# Reading an antibody interface with SRP9, one side chain at a time

The starting design is an antibody Fv that sits against the signal recognition particle 9 kDa protein (SRP9). Its heavy chain rests largely on the target's strands and nearby loops, while its light chain meets a neighboring helical surface.

Target sequence: MVNIVSWDEFSKQAEELYLSDPSKARFTMKFREADAAVVLKMTDDAKCLKYLGTTSRDVKRAEKFCSLIMKHMAS

Starting design: VH: QVQLVQSGAEVKKPGASVKVSCKASGYNLGISPINWVRQAPGQGLEWMGWIAADYDFTDYAQKVQGRVTMTADTSTSTAYMDLRSLRSDDTAVYYCARREFSLKGGIRDVWGQGTTVTVSS VL: DIVMTQTPLSLSVTPGQPASISCKSSQSDDDDDDYLDLYWYLQKPGQPPQLLIYEVSNRASGVPDRFSGSGSGTDFTLKISRVEAEDVGIYYCMQYEDSRLTFGQGTKVEIK

The two are predicted to dock like this:
């Protein structure tokens, strides 16, 4: 489990992890209402990347990232 | 109502360590980030770092990287900031703070009352 | 490293008059993302800081509507439409970027 505090680092590494083997990569996004938090994970069972967002900007960033991954899936 | 109650004032010598506590009342501490901010006498606010214990996240300001450890005990709803190898320029009031959603009016911060740490020869 | 620069550093205001404080970030946002993490705080004498404005223009819970925030890019402004005696203190802008908080140097507001 690698906790990444920089969004630019997380988004870059998570996208690279997905593209390296899309059949193994799993992306999750969880909203924790009690925490006012969004948690992003990207994993291929060997690496696990995690980002914690706590602002409206983080929610927007997460939505854009999710759209990016969905575009890759539809390639 | 959420309150953050901090430990009392500390007087230390250079080279010692200090551990400041920040106890949350009213709900579970570990589910939200706790930020630590200090203020030297007559100076502005300086961010030191943050911890979100339930998520195993911490990050520290570069100026204190290597000398600070932030921890939390979620069973007691208490966050801790441990600053080591103290220097005279670590003399400051140390605050813990967190964000709180209000059902009636959006977001507000909750700040502890501050802990004065004096480092003197 | 982000540097937040406030102007003026000190402001003396007649009660009932408006006040305006500027905050400039050394880091521009290269993204078209309009959700900015720019915050304003007031620290009254002898008290912890208190949040006034979050995400550029949203008033925090319990903050009077005489306080307003605006701005975009690297330039932000806090306005007080009618300064009252209870508004005395030091005002800080703060930018939240990648979990890190960077405060401006502060603007002292006092009544003349």
């Amino acid at each position: 489990m690698v906790n990444i505090v920089s969004w630019d680092e997380f988004s870059k590494q998570a996208e690279e992890l997905y593209l390296s083997d899309p059949s193994k990569a799993r992306f999750t996004m969880k909203f924790r209402e009690a925490d006012a938090a969004v948690v992003l994970k990207m994993t291929d069972d060997a690496k696990c990347l995690k980002y914690l967002g706590t602002t409206s900007r983080d929610v927007k960033r997460a939505e854009k990232f999710c759209s990016l991954i969905m575009k890759h899936m539809a390639s | 109502q959420v309150q953050l109650v901090q430990s009392g004032a500390e007087v230390k010598k250079p080279g010692a360590s200090v551990k400041v506590s920040c106890k949350a009342s009213g709900y579970n501490l570990g589910i939200s980030p706790i930020n630590w901010v200090r203020q030297a006498p007559g100076q502005g606010l300086e961010w030191m770092g943050w911890i979100a214990a339930d998520y195993d996240f911490t990050d520290y300001a570069q100026k204190v990287q290597g000398r600070v450890t932030m921890t939390a005990d979620t069973s007691t709803s208490t966050a801790y900031m441990d600053l080591r190898s103290l220097r005279s320029d670590d003399t400051a009031v140390y605050y813990c703070a967190r964000r709180e959603f209000s059902l009636k009016g959006g977001i507000r911060d909750v700040w502890g009352q501050g802990t004065t740490v004096t480092v003197s020869s | 490293d982000i540097v937040m620069t406030q102007t003026p550093l000190s402001l003396s205001v007649t009660p009932g008059q408006p006040a305006s404080i500027s905050c400039k970030s050394s880091q521009s946002d290269d993204d078209d993302d309009d959700y900015l993490d720019l915050y304003w705080y007031l620290q009254k004498p002898g008290q912890p800081p208190q949040l006034l404005i979050y995400e550029v223009s949203n008033r925090a819970s319990g903050v009077p509507d005489r306080f307003s925030g605006s701005g975009s890019g690297t330039d932000f402004t806090l306005k007080i439409s009618r300064v009252e005696a209870e508004d005395v203190g030091i005002y800080y802008c703060m930018q939240y970027e990648d979990s890190r908080l960077t405060f401006g140097q502060g603007t002292k507001v006092e009544i003349k």

Numbering runs sequentially along each chain, and antibody residues are labelled heavy or light. In CDR-H2, heavy F57 lies across target N3, V5, K50, Y51 and L52, while heavy Y55 hydrogen-bonds to target D35. In CDR-L3, light E97 and D98 face the target's positive charges at R57 and R61.

All structures and binding effects here come from computation, not measurement. Each mutant is compared with the reference, meaning the best design so far.

## 1. Heavy F57->V

How does heavy F57->V look for binding?

Result: Poor; predicted binding deteriorates sharply. The phenylalanine ring spans target N3 and V5 in a loop and K50, Y51 and L52 in a strand. With valine, no reliable pose emerges. It is still hydrophobic, but probably too short to cover that surface.

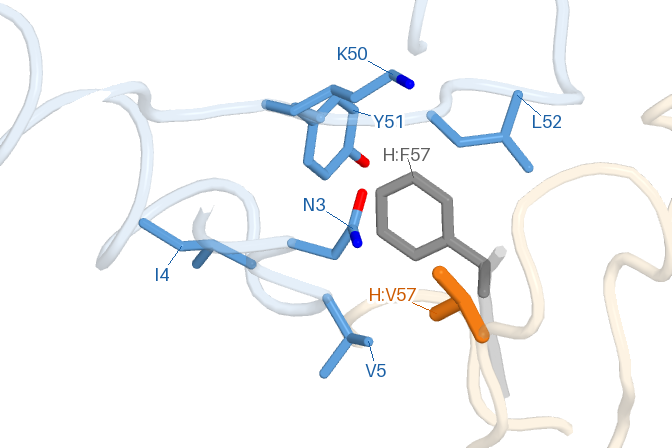
Heavy F57->V, with the old side chain in gray, the new one in orange, and target N3, V5, K50, Y51 and L52 in blue. Throughout, dashed lines are the polar contacts of just the one model drawn; the text goes by what most predictions agree on, which may be fewer bonds.

## 2. Heavy F57->E

Does heavy F57->E improve or worsen binding?

Result: It greatly worsens predicted binding. The antibody can no longer be placed with confidence. Glutamate puts a charge where a flat ring nestles against target V5, Y51 and L52, and burying that charge is likely to be costly.

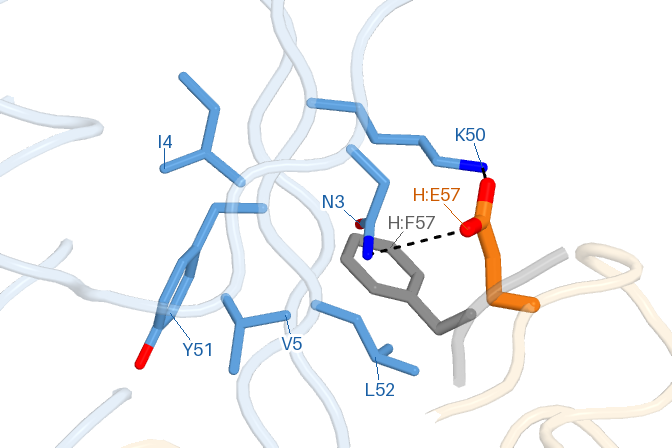
Heavy F57->E beside target N3, V5, K50, Y51 and L52.

## 3. Heavy S32->D

What does heavy S32->D do to affinity?

Result: It reduces predicted affinity. This CDR-H1 serine only grazes target A34 and D35. Aspartate presses against target D35, bringing negative charges together, and their repulsion plausibly outweighs the closer fit.

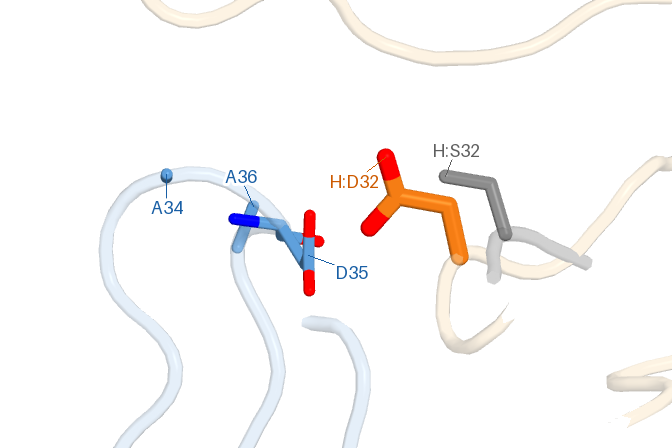
Heavy S32->D near target A34, D35 and A36.

## 4. Heavy I31->L

Would you keep the heavy I31->L mutant or drop it?

Result: Either way; modelled binding hardly shifts. Both side chains rest on target D35, as suits a swap between similar hydrophobic residues. Elsewhere, light D98 loses its salt bridge to target R61 at no apparent cost. The reference keeps isoleucine.

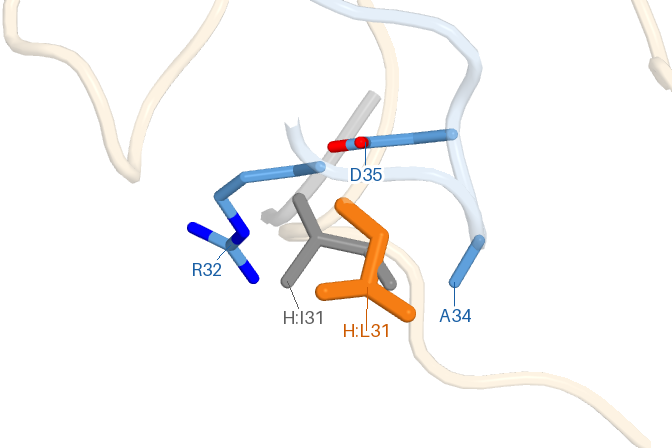
Heavy I31->L with target R32, A34 and D35.

## 5. Heavy A52->L

Does heavy A52->L strengthen the antibody's hold on the target?

Result: No, computed binding gets much weaker. Alanine just brushes target L52, which heavy W50, Y55 and F57 already surround. The mutant has no dependable pose, so the cause is uncertain, but leucine may crowd those aromatic neighbors.

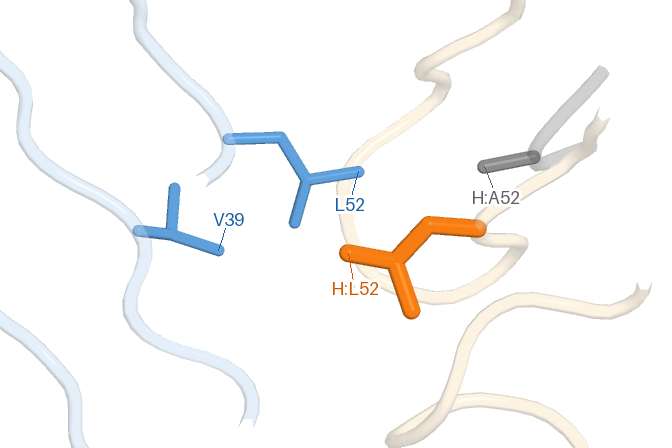
Heavy A52->L next to target V39 and L52.

## 6. Light D98->Y

How does light D98->Y look for binding?

Result: Poor; binding is predicted to deteriorate. Aspartate hydrogen-bonds to target S6 and the backbone of W7, and forms a salt bridge with target R61. Tyrosine leaves the pose uncertain. A bulky, neutral ring seems a poor substitute for a compact carboxylate here.

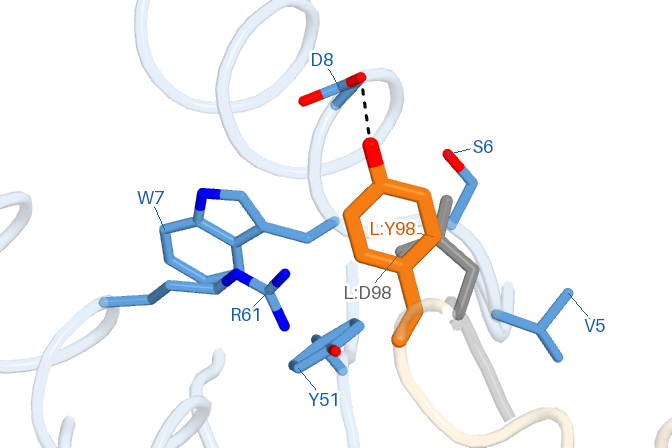
Light D98->Y among target V5, S6, W7, D8, Y51 and R61.

## 7. Heavy T58->V

Can you tell whether heavy T58->V improves or worsens binding?

Result: Neither; the prediction looks neutral. Threonine and valine have similar shapes, and each only skims target V5. The hydroxyl appears to matter little, and the change is not carried forward.

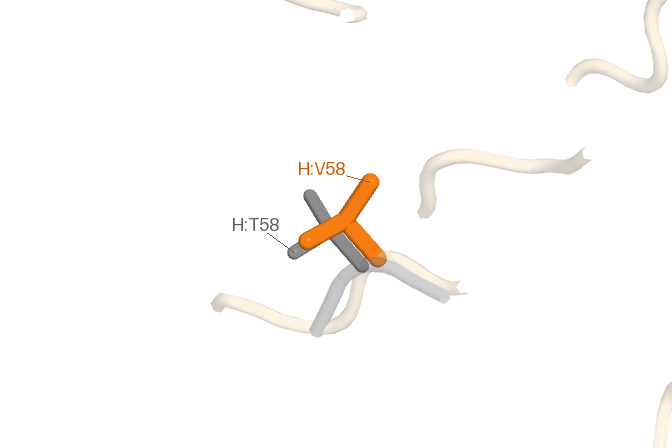
Heavy T58->V, with no target residue close enough to be drawn.

## 8. Heavy P33->H

What happens to affinity with heavy P33->H?

Result: Predicted affinity stays about the same. Histidine leans on target T54 as proline does, while heavy I31 slips away from target D35. The larger ring fits but finds no new partner, and the reference retains proline.

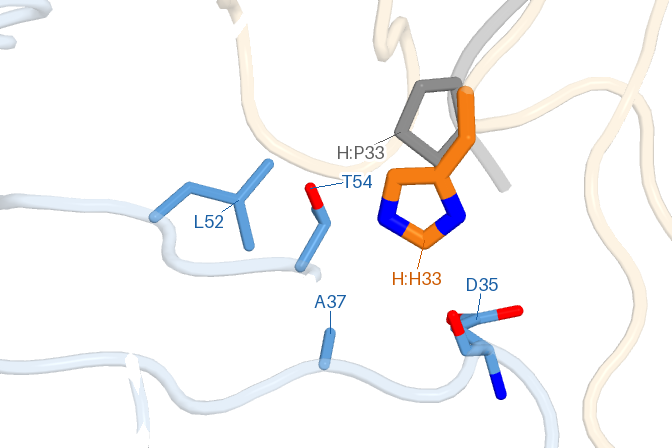
Heavy P33->H with target D35, A37, L52 and T54.

## 9. Heavy F57->T

Is heavy F57->T a mutant to keep or drop?

Result: Drop it; modelled binding suffers badly. No convincing pose replaces the ring's broad contact with the target loop and strand. Threonine is short and branched like valine, which suggests that lost reach matters whether or not the replacement is polar.

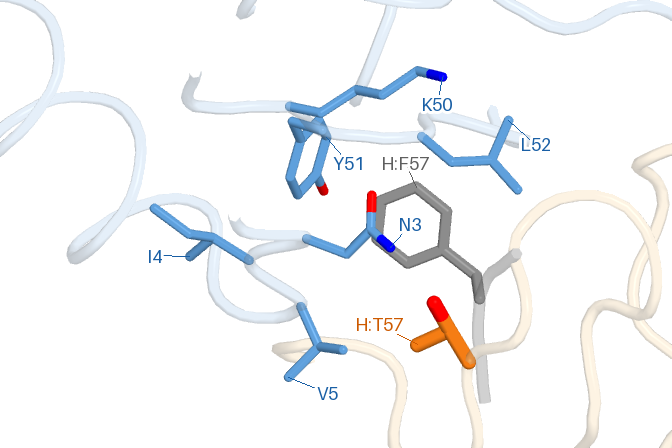
Heavy F57->T facing target N3, V5, K50, Y51 and L52.

## 10. Heavy I31->Y

Does heavy I31->Y tighten the hold on the target?

Result: No, computed binding stays roughly where it was. Tyrosine keeps the contact with target D35 and also reaches target R32, but the extra contact brings no clear benefit. Together with the leucine mutant, this suggests a tolerant position. The reference is unchanged.

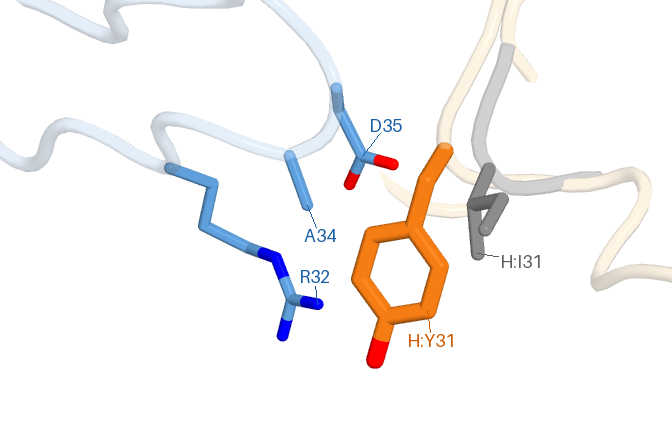
Heavy I31->Y alongside target R32, A34 and D35.

## 11. Heavy F57->D

How does binding look with heavy F57->D?

Result: Poor; predicted binding falls steeply. The ring that covers target V5, Y51 and L52 is gone, and the complex has no trustworthy pose. Aspartate probably combines the drawbacks of the earlier replacements, being both short and charged.

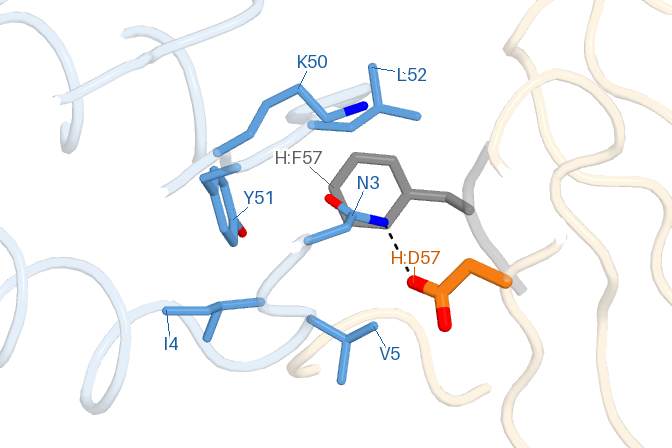
Heavy F57->D near target N3, V5, K50, Y51 and L52.

## 12. Light D98->L

Can you tell whether light D98->L improves or worsens binding to the target?

Result: It severely worsens predicted binding. Leucine's side chain can neither hydrogen-bond to target S6 and W7 nor pair with target R61, and the mutant cannot be positioned reliably. As with tyrosine, the likely problem is losing that whole polar network.

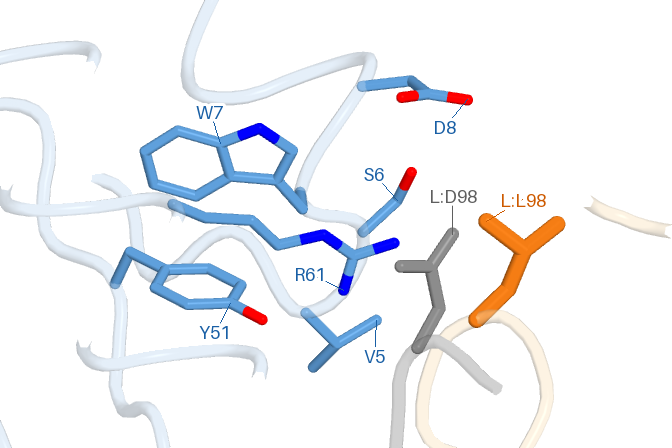
Light D98->L with target V5, S6, W7, D8, Y51 and R61.

## 13. Heavy E100->R

What does heavy E100->R do to affinity for the target?

Result: It raises predicted affinity. This CDR-H3 glutamate has no lasting contact with the target. Arginine forms a salt bridge with target D35 and a hydrogen bond to the backbone of target A34, while heavy F101 settles onto target T54 and T55.

Reversing the charge probably suits this acidic spot, the same one where heavy S32->D fares poorly. This mutant becomes the reference.

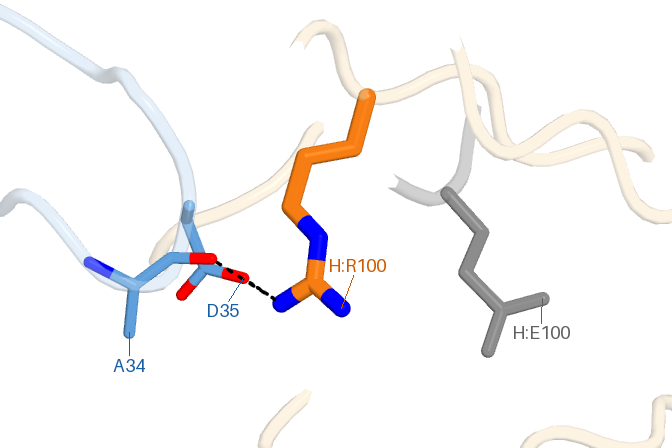
Heavy E100->R near target A34 and D35, with the old binder laid onto the new pose.

## 14. Heavy R98->N

Would you keep heavy R98->N or drop it?

Result: Either way; expected binding barely moves. In the current reference, heavy R98 forms a salt bridge with target D35, whereas asparagine makes no persistent contact. Heavy R100 may supply enough positive charge to cover the loss. The reference keeps heavy R98.

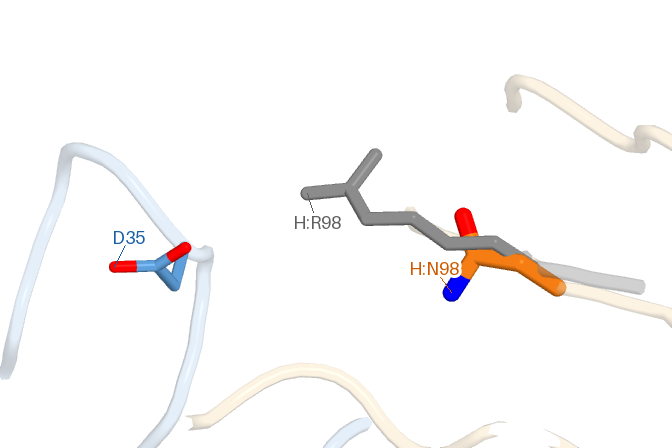
Heavy R98->N and target D35.

## 15. Light Y96->H

Does light Y96->H strengthen the antibody's grip?

Result: Yes, it strengthens predicted binding. Histidine stays against target T55 but gives up tyrosine's hydrogen bond to target T54. Heavy F101 gains contact with target F31, while light E97 loses its salt bridge to target R57 and light D98 its hydrogen bond to target S6.

The smaller ring may let CDR-H3 seat better, though these mixed contacts do not clearly explain the gain. The change joins heavy E100->R in the reference.

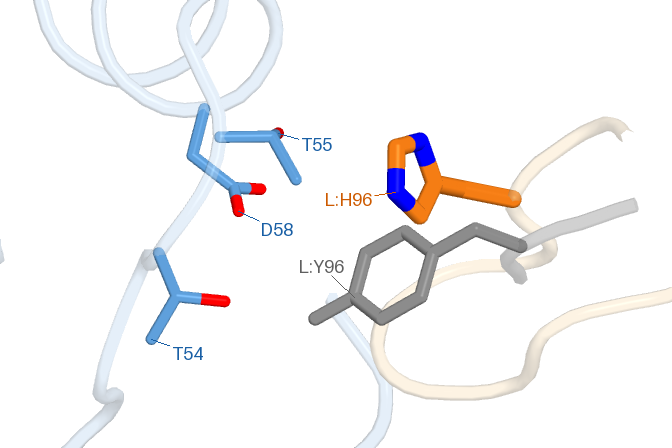
Light Y96->H beside target T54, T55 and D58.

## 16. Heavy R98->Q

How does heavy R98->Q look for binding?

Result: Poor; computed binding deteriorates. Glutamine loses the salt bridge to target D35. Heavy Y55 also loses its packing on that residue and its backbone hydrogen bond with target K50. In exchange, heavy I31 touches target D35 and the acidic heavy D54 is no longer close to it.

Asparagine loses the same salt bridge harmlessly, albeit in an earlier reference, so the disturbance at heavy Y55 may be the better explanation. Arginine stays.

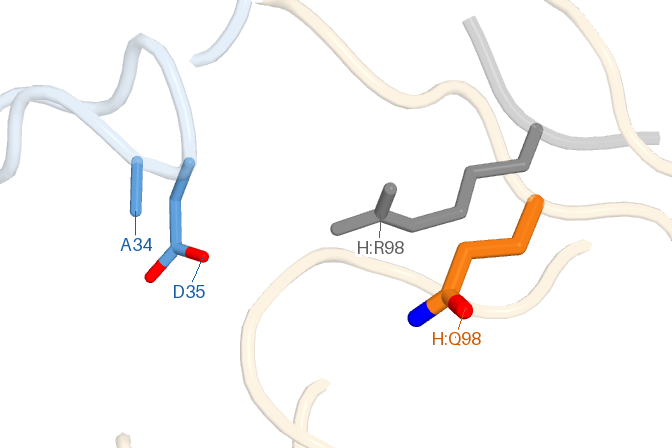
Heavy R98->Q near target A34 and D35.

## 17. Light D37->Q

Can you tell whether light D37->Q improves or worsens binding?

Result: It improves predicted binding. In the reference, this CDR-L1 aspartate rests against target R57. Glutamine keeps that contact, reaches target T55 and hydrogen-bonds to target S56. Its extra length and its amide, which can both donate and accept hydrogen bonds, seem more useful here than a negative charge.

Nearby, light H96 gains a backbone hydrogen bond with target R57, and light E97 regains its salt bridge to that residue. Heavy R100 packs against target D35 but loses a hydrogen bond to the backbone of target E33. The change is kept.

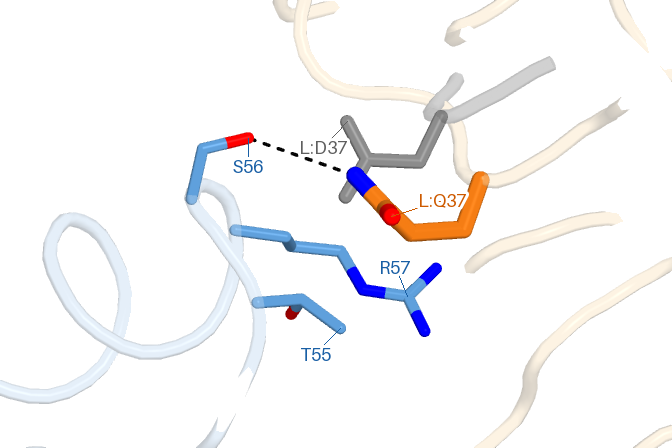
Light D37->Q with target T55, S56 and R57.

## The best design

The best design combines heavy E100->R, light Y96->H and light D37->Q. It is predicted to bind far better than the start, and its interface is modelled with confidence.

Final design: VH: QVQLVQSGAEVKKPGASVKVSCKASGYNLGISPINWVRQAPGQGLEWMGWIAADYDFTDYAQKVQGRVTMTADTSTSTAYMDLRSLRSDDTAVYYCARRRFSLKGGIRDVWGQGTTVTVSS VL: DIVMTQTPLSLSVTPGQPASISCKSSQSDDDDDDYLQLYWYLQKPGQPPQLLIYEVSNRASGVPDRFSGSGSGTDFTLKISRVEAEDVGIYYCMQHEDSRLTFGQGTKVEIK

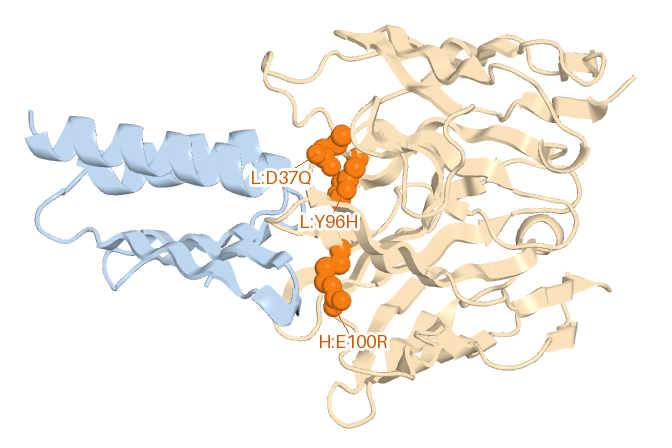
The whole final complex, with the target in pale blue, the binder in pale orange and the side chains that differ from the start as orange spheres.

## What this target wants from a binder

The predictions favor aromatic side chains over the strand around target L52, supplied by heavy W50, Y55 and F57. Heavy F57 appears essential: short or acidic replacements all do far worse, though no other ring is tested. Beside it, heavy position 52 favors a small alanine over leucine.

Around target D35, the predictions favor positive charge. Arginine improves on glutamate at heavy position 100. In the final model it hydrogen-bonds to the backbone of target A34, while heavy R98 makes the salt bridge. Next door, heavy F101 spreads across target F31, A36, T54 to S56 and V59.

Along target T55 to R57, the favored residues are polar ones that fit: histidine at light position 96 and glutamine at light position 37. Acids suit the places where they can pair with target R57 or R61, as light D29, E97 and D98 do, with light D98 also holding the backbone of target W7.

Heavy positions 31, 33 and 58 tolerate the changes tried without benefiting. The predictions argue against removing the heavy F57 ring, crowding heavy position 52, adding an acid at heavy position 32, placing glutamine at heavy position 98, or trading light D98 for a bulky, uncharged side chain.